# Reshaping a nanobody against a helical face of Cmr5

The nanobody in this run covered a largely helical surface of Cmr5, a CRISPR type III-B/RAMP module-associated protein from Dethiosulfovibrio. Two stretches far apart in sequence formed the site, which mixed aromatic and aliphatic side chains with polar and charged ones. All structures and binding effects described here were predicted by computation, and none was measured.

Target sequence: MTVTREQCFAQRAFKAVSDRIDGFGGSDRDKKLKEYKSFVRSFPALIQSCGLAQALAFAISKNHGDVVEDLMATLDHQGNSQDFQESVRTCQLRDYMRKSREAMDAAGWVKRYADGLIEDKE

Starting nanobody: QVQLQESGGGLVQAGGSLRLSCAASGSSSSIIGMGWYRQAPGKQREFVAISVEESTRYAGSVKGRFTISRDNAKNTVYLQMNSLEPEDTAVYYCNVMTPTGQYWGQGTQVTVSA

A model of the two together, with the target as the first chain:
Amino acid sequence: MTVTREQCFAQRAFKAVSDRIDGFGGSDRDKKLKEYKSFVRSFPALIQSCGLAQALAFAISKNHGDVVEDLMATLDHQGNSQDFQESVRTCQLRDYMRKSREAMDAAGWVKRYADGLIEDKE
Amino acid sequence: QVQLQESGGGLVQAGGSLRLSCAASGSSSSIIGMGWYRQAPGKQREFVAISVEESTRYAGSVKGRFTISRDNAKNTVYLQMNSLEPEDTAVYYCNVMTPTGQYWGQGTQVTVSA
């Protein structure tokens, strides 16, 4: 059976978000879930408005390395966050545009699952 | 262009069981995931259960009592609801996810009396 890129992103994002939700614990679990969901909801648009390289740096500066990791898992990117950021900073323009489009798509799947699986609590 | 039809709701006494069904039709796109959400009066819609490929996930409030299953040949998802409580009273919505978007059913009422 042939599996499309969107099907792969969907499956990987489901696992990444599920594992993230299960990984938050302790007395501030609800706060961490809320912060994760909030950042993930804005992340695709951030990539589009600021570019992939700046969006990644911003996520790290806001202590959302978790979102970068979940994006990387969805993309099936081998290596660590620093390698991913370096590859984005140093690639040719054609590759940068492709990477940015793929990353927006993948981040969109992470957003869809965060929206669907994380409850809004007050 | 996916049409969804929920069925199986109704009135049941606390401790009882119900089984919901949702059949998807009208789309040539591959269905990635199927799931259930619910909305009680005056509350926001909340997640209940989802099946994506070979994986499932449940809301904590229903884990152990509800079971999601799929018949891929019929593009149908089921929700077996056991040990029902009055707090489970809500309109239950089917959700279907494809590569191009999400689709929602019209909902089926589940009412659990004390």
């Amino acid at each position: 059976m042939t599996v499309t890129r969107e099907q792969c992103f969907a499956q990987r994002a489901f696992k990444a978000v599920s594992d993230r939700i299960d990984g938050f614990g302790g007395s501030d679990r609800d706060k961490k879930l809320k912060e994760y969901k909030s950042f993930v909801r804005s992340f695709p648009a951030l990539i589009q408005s600021c570019g992939l390289a700046q969006a990644l740096a911003f996520a790290i500066s806001k202590n959302h390395g978790d979102v970068v990791e979940d994006l990387m898992a969805t993309l099936d990117h081998q290596g660590n966050s620093q390698d991913f950021q370096e590859s984005v900073r140093t690639c040719q323009l054609r590759d940068y545009m492709r990477k940015s489009r793929e990353a927006m798509d993948a981040a969109g799947w992470v957003k869809r699952y965060a929206d669907g699986l994380i409850e809004d609590k007050e | 262009q996916v049409q969804l039809q929920e069925s199986g709701g109704g009135l049941v006494q606390a401790g009882g069981s119900l089984r919901l069904s949702c059949a998807a039709s009208g789309s040539s796109s591959s269905i990635i995931g199927m799931g259930w959400y619910r909305q009680a009066p005056g509350k926001q819609r909340e997640f209940v259960a989802i099946s994506v490929e070979e994986s499932t996930r449940y809301a904590g409030s229903v884990k152990g009592r509800f079971t999601i299953s799929r018949d891929n040949a019929k593009n149908t998802v089921y929700l077996q609801m056991n040990s029902l409580e009055p707090e489970d009273t809500a309109v239950y919505y089917c959700n279907v996810m494809t590569p191009t978007g999400q689709y929602w059913g019209q909902g089926t009422q589940v009412t659990v009396s004390a």

Residues are numbered sequentially along each chain, without an antibody numbering scheme. On the target, one helical stretch ran from E6 to D22 and the other from W109 to L117. The binder met them with all three CDRs and with framework residues Y37 and F47. Each trial made several replacements in the current lead, initially the starting nanobody, and was compared with that lead.

## Trial 1

The binder replacements V52W and T98Y were classed together as strongly reducing predicted affinity. V52, in CDR2, had rested against target F14, while T98, in CDR3, only grazed target W109 and R112. The variant had no reliable docked arrangement, so its new contacts could not be read. Tryptophan may have been too large for the valine's place, but the tyrosine could also have been responsible.

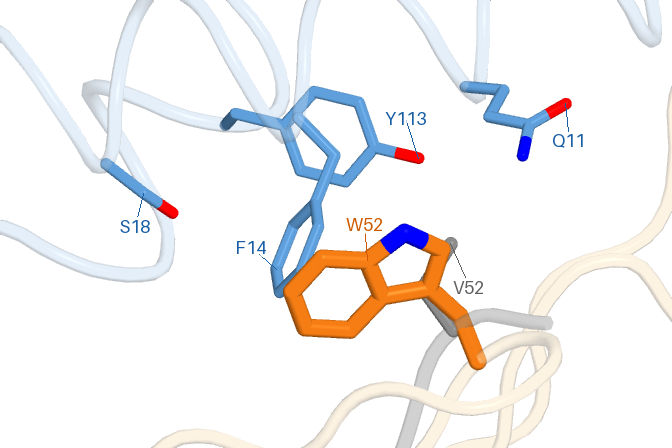
V52W overlaid on the earlier pose near target Q11, F14 and Y113, with the old side chain gray, the new one orange and target residues blue. Each close-up shows one of several predicted models, with close polar atoms joined by dashes; the description keeps to bonds found in a majority of the models.

## Trial 2

With S30T, V52Y and R57Q, the binder ended up with much weaker predicted binding and no dependable pose. S30, in CDR1, had merely brushed target Q7. R57, in CDR2, had lain along target F14, S18, I21 and L117 and formed a salt bridge with D22. Glutamine is shorter and uncharged, so it could not reproduce that pairing, and position 52 had again received a bulky ring. Either was a plausible cause.

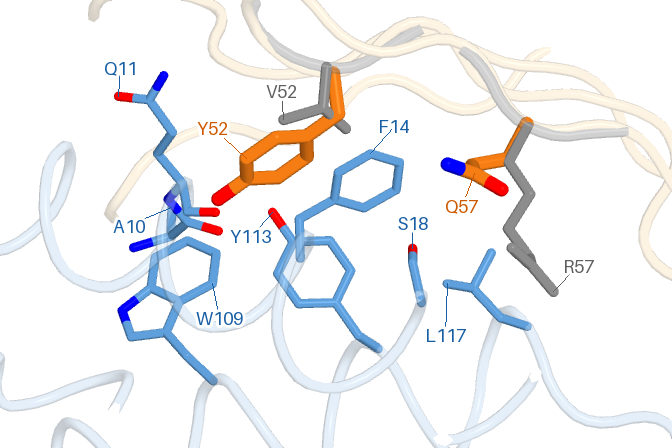
R57Q and V52Y overlaid on the earlier pose, beside target F14, S18, Y113 and L117.

## Trial 3

In predicted binding, I32L, V52I and T98M made the binder far inferior to the current lead. I32, in CDR1, had nestled against target Q7, A10 and W109. The replacements at 32 and 52 were conservative and T98 had little contact to lose, yet the variant could not be placed with confidence. The old contacts did not explain so large a drop.

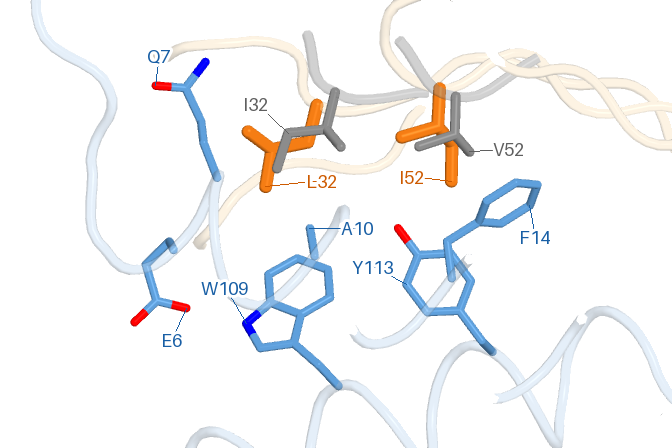
I32L and V52I with target Q7, A10, F14 and W109.

## Trial 4

E53Q and R57L probably left the binder holding the target much less tightly, according to the prediction. E53, in CDR2, had leaned on target Q11, and glutamine kept its shape while removing its charge. Leucine at 57 remained suited to nonpolar packing but could not pair with target D22. That loss seemed the likelier cause, although no trustworthy pose emerged to check it. The starting design remained the lead.

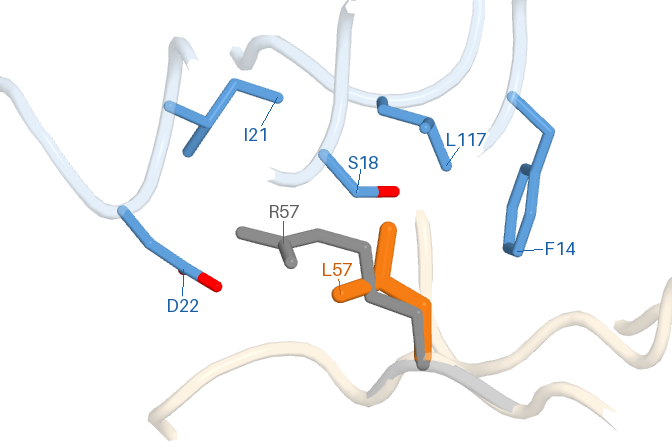
R57L overlaid on the earlier pose, near target F14, I21, D22 and L117.

## Trial 5

S55M with T98E was predicted to enhance affinity. In CDR2, the short S55 had touched only target F14, whereas methionine reached across Q11, F14 and K15. A long, flexible side chain suits such a patch, since it can follow both an aromatic ring and the carbon stems of polar residues.

E98 hydrogen-bonded to target R112 through its backbone, and binder M97, already against W109 and Y113, now touched R112 too. Glutamate near arginine might have been electrostatically helpful, but no salt bridge appeared. The shares of the gain could not be separated, and both replacements were carried forward.

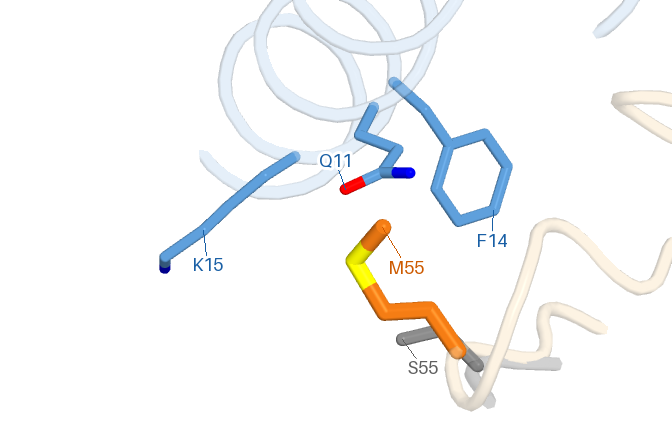
S55M beside target Q11, F14 and K15.

## Trial 6

As for I32L, E98N and P99A, the binder ended up with about the same predicted binding as before. L32 kept the isoleucine's contacts and added target E6. N98 preserved the backbone hydrogen bond to R112, which therefore did not require an acidic side chain. A99, in CDR3, still touched E6 but lacked the proline's backbone bond to R112. Elsewhere, binder Q102 gained contact with R112 while M97 lost W109. These shifts may have cancelled out, and the lead was unchanged.

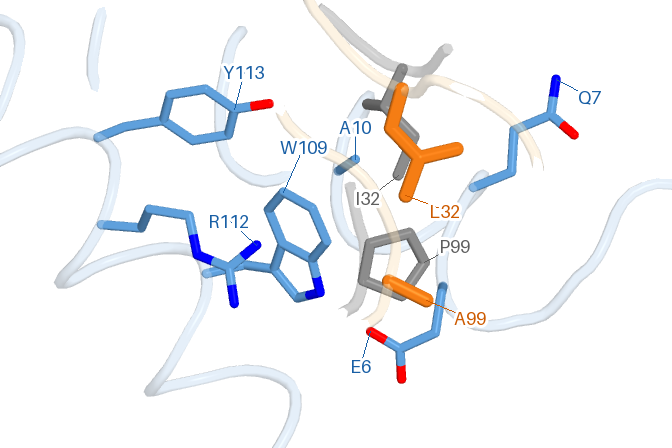
I32L and P99A with target E6, Q7, W109 and R112.

## Trial 7

For binding the target, I32E and R57Y were predicted to make the binder far inferior to the current lead. No convincing pose was found. Glutamate brought a charge to a position that had packed against target A10 and W109, not far from the acidic E6, while tyrosine removed the positive partner of D22. Both were plausible liabilities.

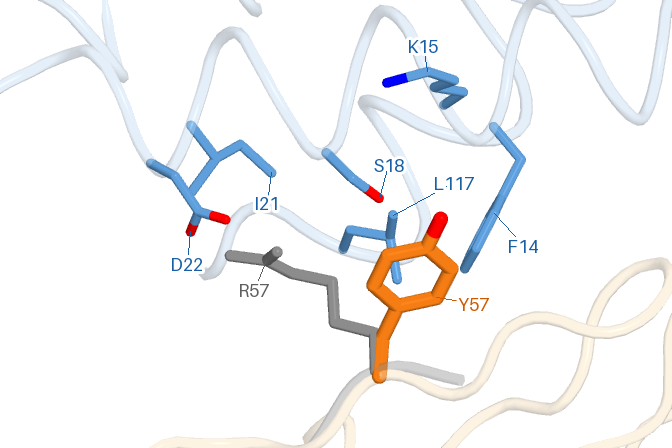
R57Y overlaid on the earlier pose, among target F14, S18, D22 and L117.

## Trial 8

S30D, I50P and E98N left the binder with a looser predicted grip. S30 had skimmed target M1 and Q7, and aspartate made no lasting contact. In CDR2, I50 had packed against target F14, but proline touched L117 instead. N98 again kept its backbone bond to R112.

The neighbours shifted as well. Binder I32 traded target A10 for E6, V52 picked up A10, E53 lost its hydrogen bond to Q11, and M55 lost K15. Proline lacks a backbone NH and fits poorly within a strand, so it may have disturbed CDR2, though it was not tested alone.

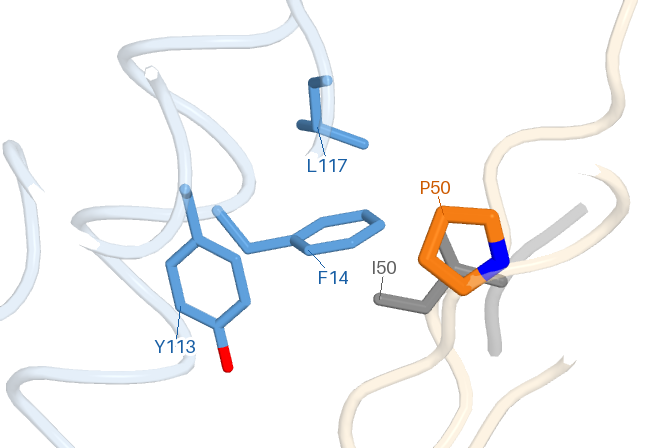
I50P with target F14, Y113 and L117.

## Trial 9

The pairing of V52M and R57F was classed as sharply reducing predicted affinity, and its placement on the target was uncertain. In the current lead, V52 was tucked against target Q11, F14 and Y113, perhaps leaving little room for a longer chain. Phenylalanine at 57 offered a packing surface but neither charge nor hydrogen bonding for target D22.

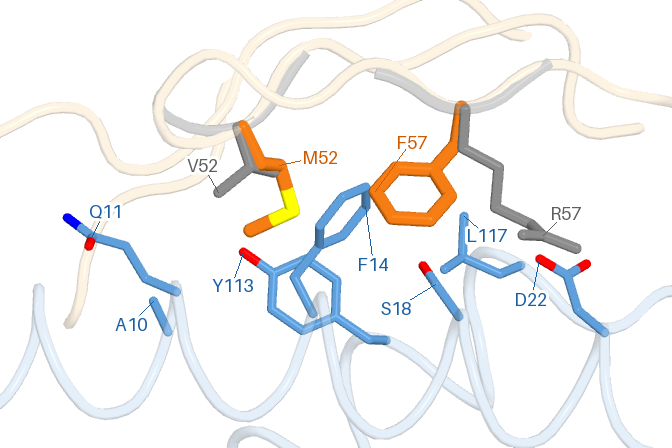
R57F and V52M overlaid on the earlier pose, near target Q11, F14, D22 and Y113.

## Trial 10

Given S30H, I32D and R57E, the binder ended up binding much worse in the prediction, with no credible pose. Histidine enlarged a marginal contact, and aspartate put a charge into the packing site by target A10 and W109. Glutamate at 57 reversed the charge facing D22, which would be expected to turn attraction into repulsion.

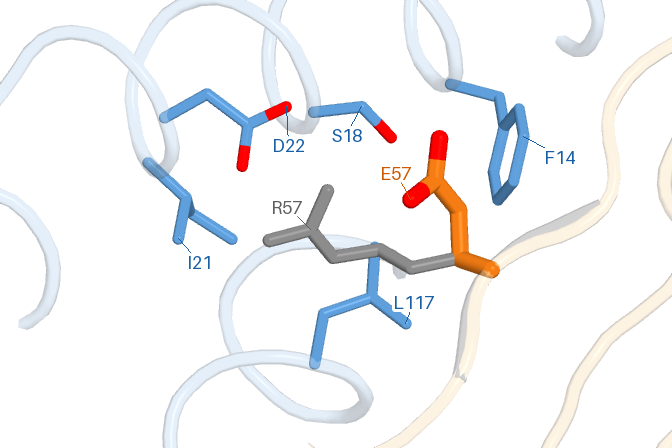
R57E overlaid on the earlier pose, beside target S18, I21 and D22.

## Trial 11

In terms of predicted binding, I32L, E53G and T100A made the binder superior to the current lead. L32 lay against target Q7 and Q11, giving up A10 and W109. G53 lost the glutamate's hydrogen bond to Q11 and hardly reached that residue. In CDR3, A100 gave up the threonine's faint contact with R112.

The contacts did not explain the gain. Glycine may have eased the CDR2 turn, or removing an acid may have helped, but neither idea was tested separately. All three replacements entered the lead.

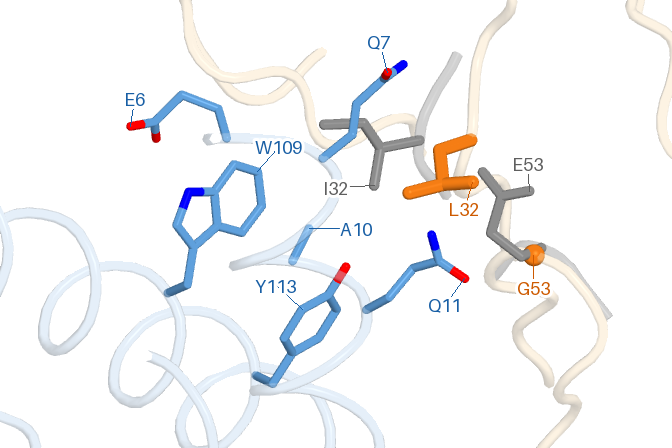
I32L and E53G with target Q7, A10, Q11 and W109.

## Trial 12

I50Y, G53A and P99Y probably left predicted binding about as tight as it had been. Y50 kept target F14 and added Y113, A53 restored packing against Q11, and Y99 retained E6 and the backbone bond to R112 but lost W109. Binder L32 gained a backbone hydrogen bond to Y113, and R57 gained a bond to the backbone of S18. However, R57 lost F14 and M97 lost Y113. The larger side chains seemed to redistribute contact without improving it, and none was kept.

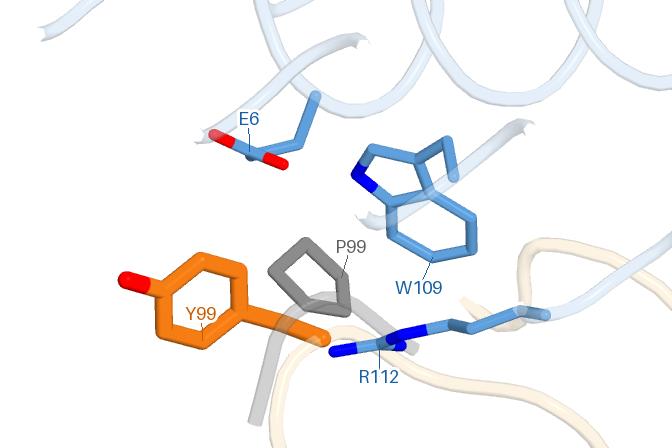
P99Y beside target E6, W109 and R112.

## Trial 13

S30A, L32Y and R57F together were predicted to reduce affinity severely. In the current lead, S30 made a backbone hydrogen bond to target Q7, which alanine could in principle have kept. Tyrosine might have crowded the leucine's place against Q7 and Q11, and phenylalanine again removed the charge opposite D22. Without a reliable pose, the causes remained unresolved.

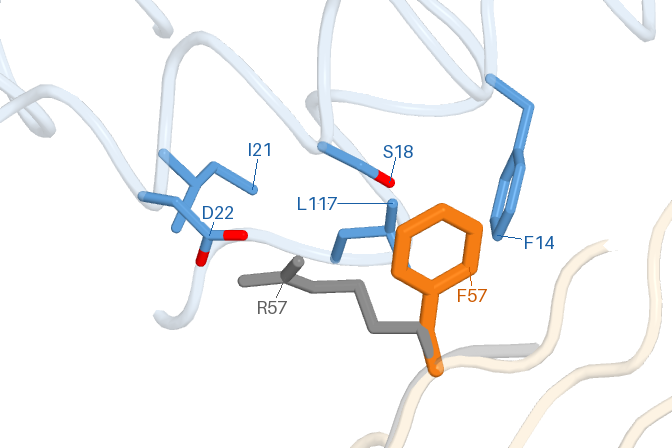
R57F overlaid on the earlier pose, near target F14, I21, D22 and L117.

## Trial 14

As for R57Y and E98W, the binder ended up with weaker predicted binding. This time a replacement at 57 could be inspected in place. Tyrosine packed against target F14, S18, D22 and L117, but lost I21 and exchanged the D22 salt bridge for a hydrogen bond. W98 kept the backbone bond to R112. A neutral hydroxyl was plausibly a poorer partner for aspartate than arginine had been, although losing the glutamate at 98 may also have mattered.

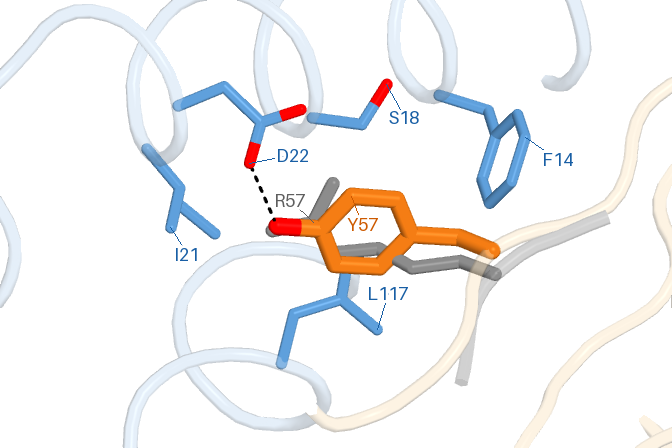
R57Y with target F14, S18, I21, D22 and L117.

## Trial 15

In predicted binding, S30L and G53N put the binder on par with the current lead. L30 lost the serine's backbone bond to target Q7 and leaned on M1 instead. N53 packed against Q11 and hydrogen-bonded to it, as an amide readily can. The exchange brought no net benefit, suggesting some latitude at these positions, and neither replacement was retained.

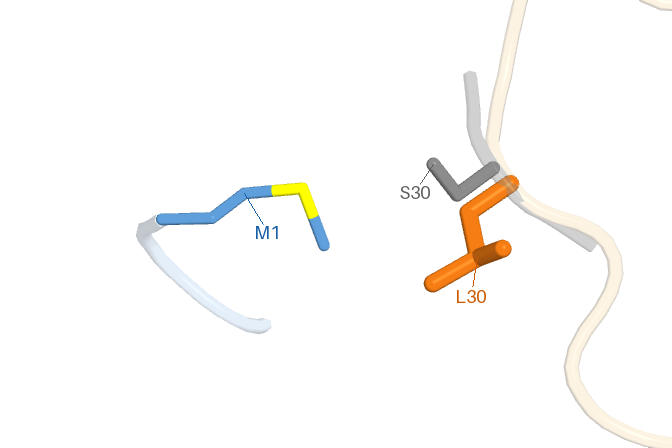
S30L beside target M1.

## Trial 16

G33A and P99A left the binder with a tighter predicted hold on the target. In CDR1, G33 had made no persistent contact, and alanine just reached target Y113. A99 lost the proline's contact with W109 but kept E6 and, unlike in trial 6, the backbone bond to R112. Binder I50 gained Y113, while M55 lost K15 and R57 lost I21.

The added methyl group may have steadied CDR1 and improved the fit around Y113, though the gain belonged to the pair. Both replacements were carried forward.

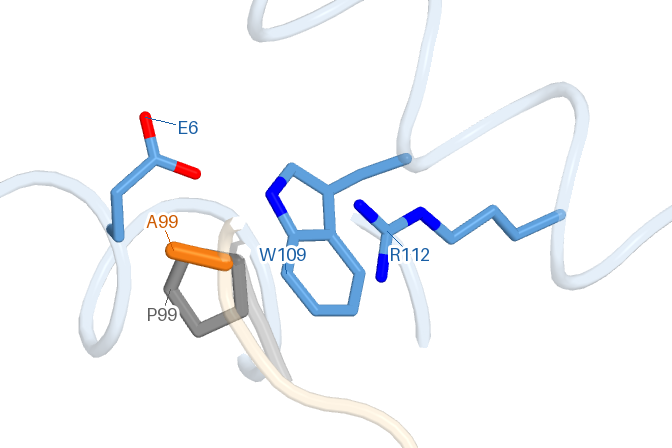
P99A with target E6, W109 and R112.

## The final design

The trial 16 design was the best of the run. It carried I32L, G33A, E53G, S55M, T98E, P99A and T100A, had a confidently modelled interface, and was predicted to bind far better than the starting nanobody.

Final sequence: QVQLQESGGGLVQAGGSLRLSCAASGSSSSILAMGWYRQAPGKQREFVAISVGEMTRYAGSVKGRFTISRDNAKNTVYLQMNSLEPEDTAVYYCNVMEAAGQYWGQGTQVTVSA

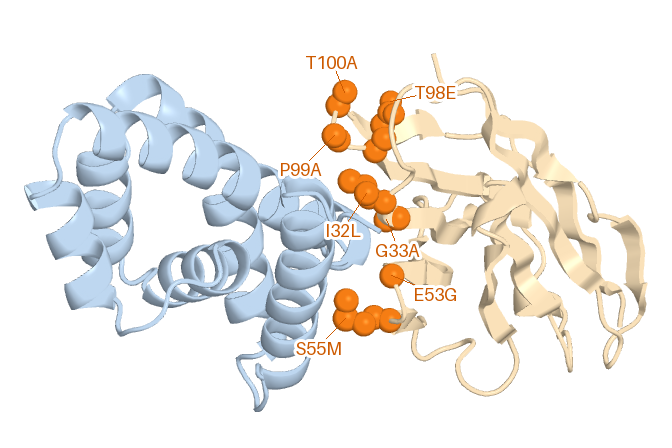
The whole final complex, with the target pale blue, the binder pale orange and side chains that differ from the start shown as orange spheres.

## What this target wants from a binder

The predictions favored nonpolar cover over the target's aromatic residues. Binder I50 and V52 lay against F14 and Y113, M55 spanned Q11 and F14, and M97 covered W109, R112 and Y113. L32 finished against E6, Q7, A10 and W109. In the framework, F47 met target L117 and Y37 hydrogen-bonded to the backbone of G116, while E46 remained near the like-charged E119, an untested possible liability.

They also favored arginine at binder position 57, where it combined packing on F14 and L117 with a salt bridge to D22, and a compact valine at 52. Every variant that changed either residue fared worse, although always in company with other replacements. In CDR3, positions 98 and 99 held target R112 through their backbones, with glutamate and alanine in the best design. That design also had small residues at 33, 53 and 100.

On these predictions, the changes to avoid were removing or reversing the charge at 57, enlarging 52 and, more tentatively, placing an acid or an aromatic ring at 32 or a proline at 50.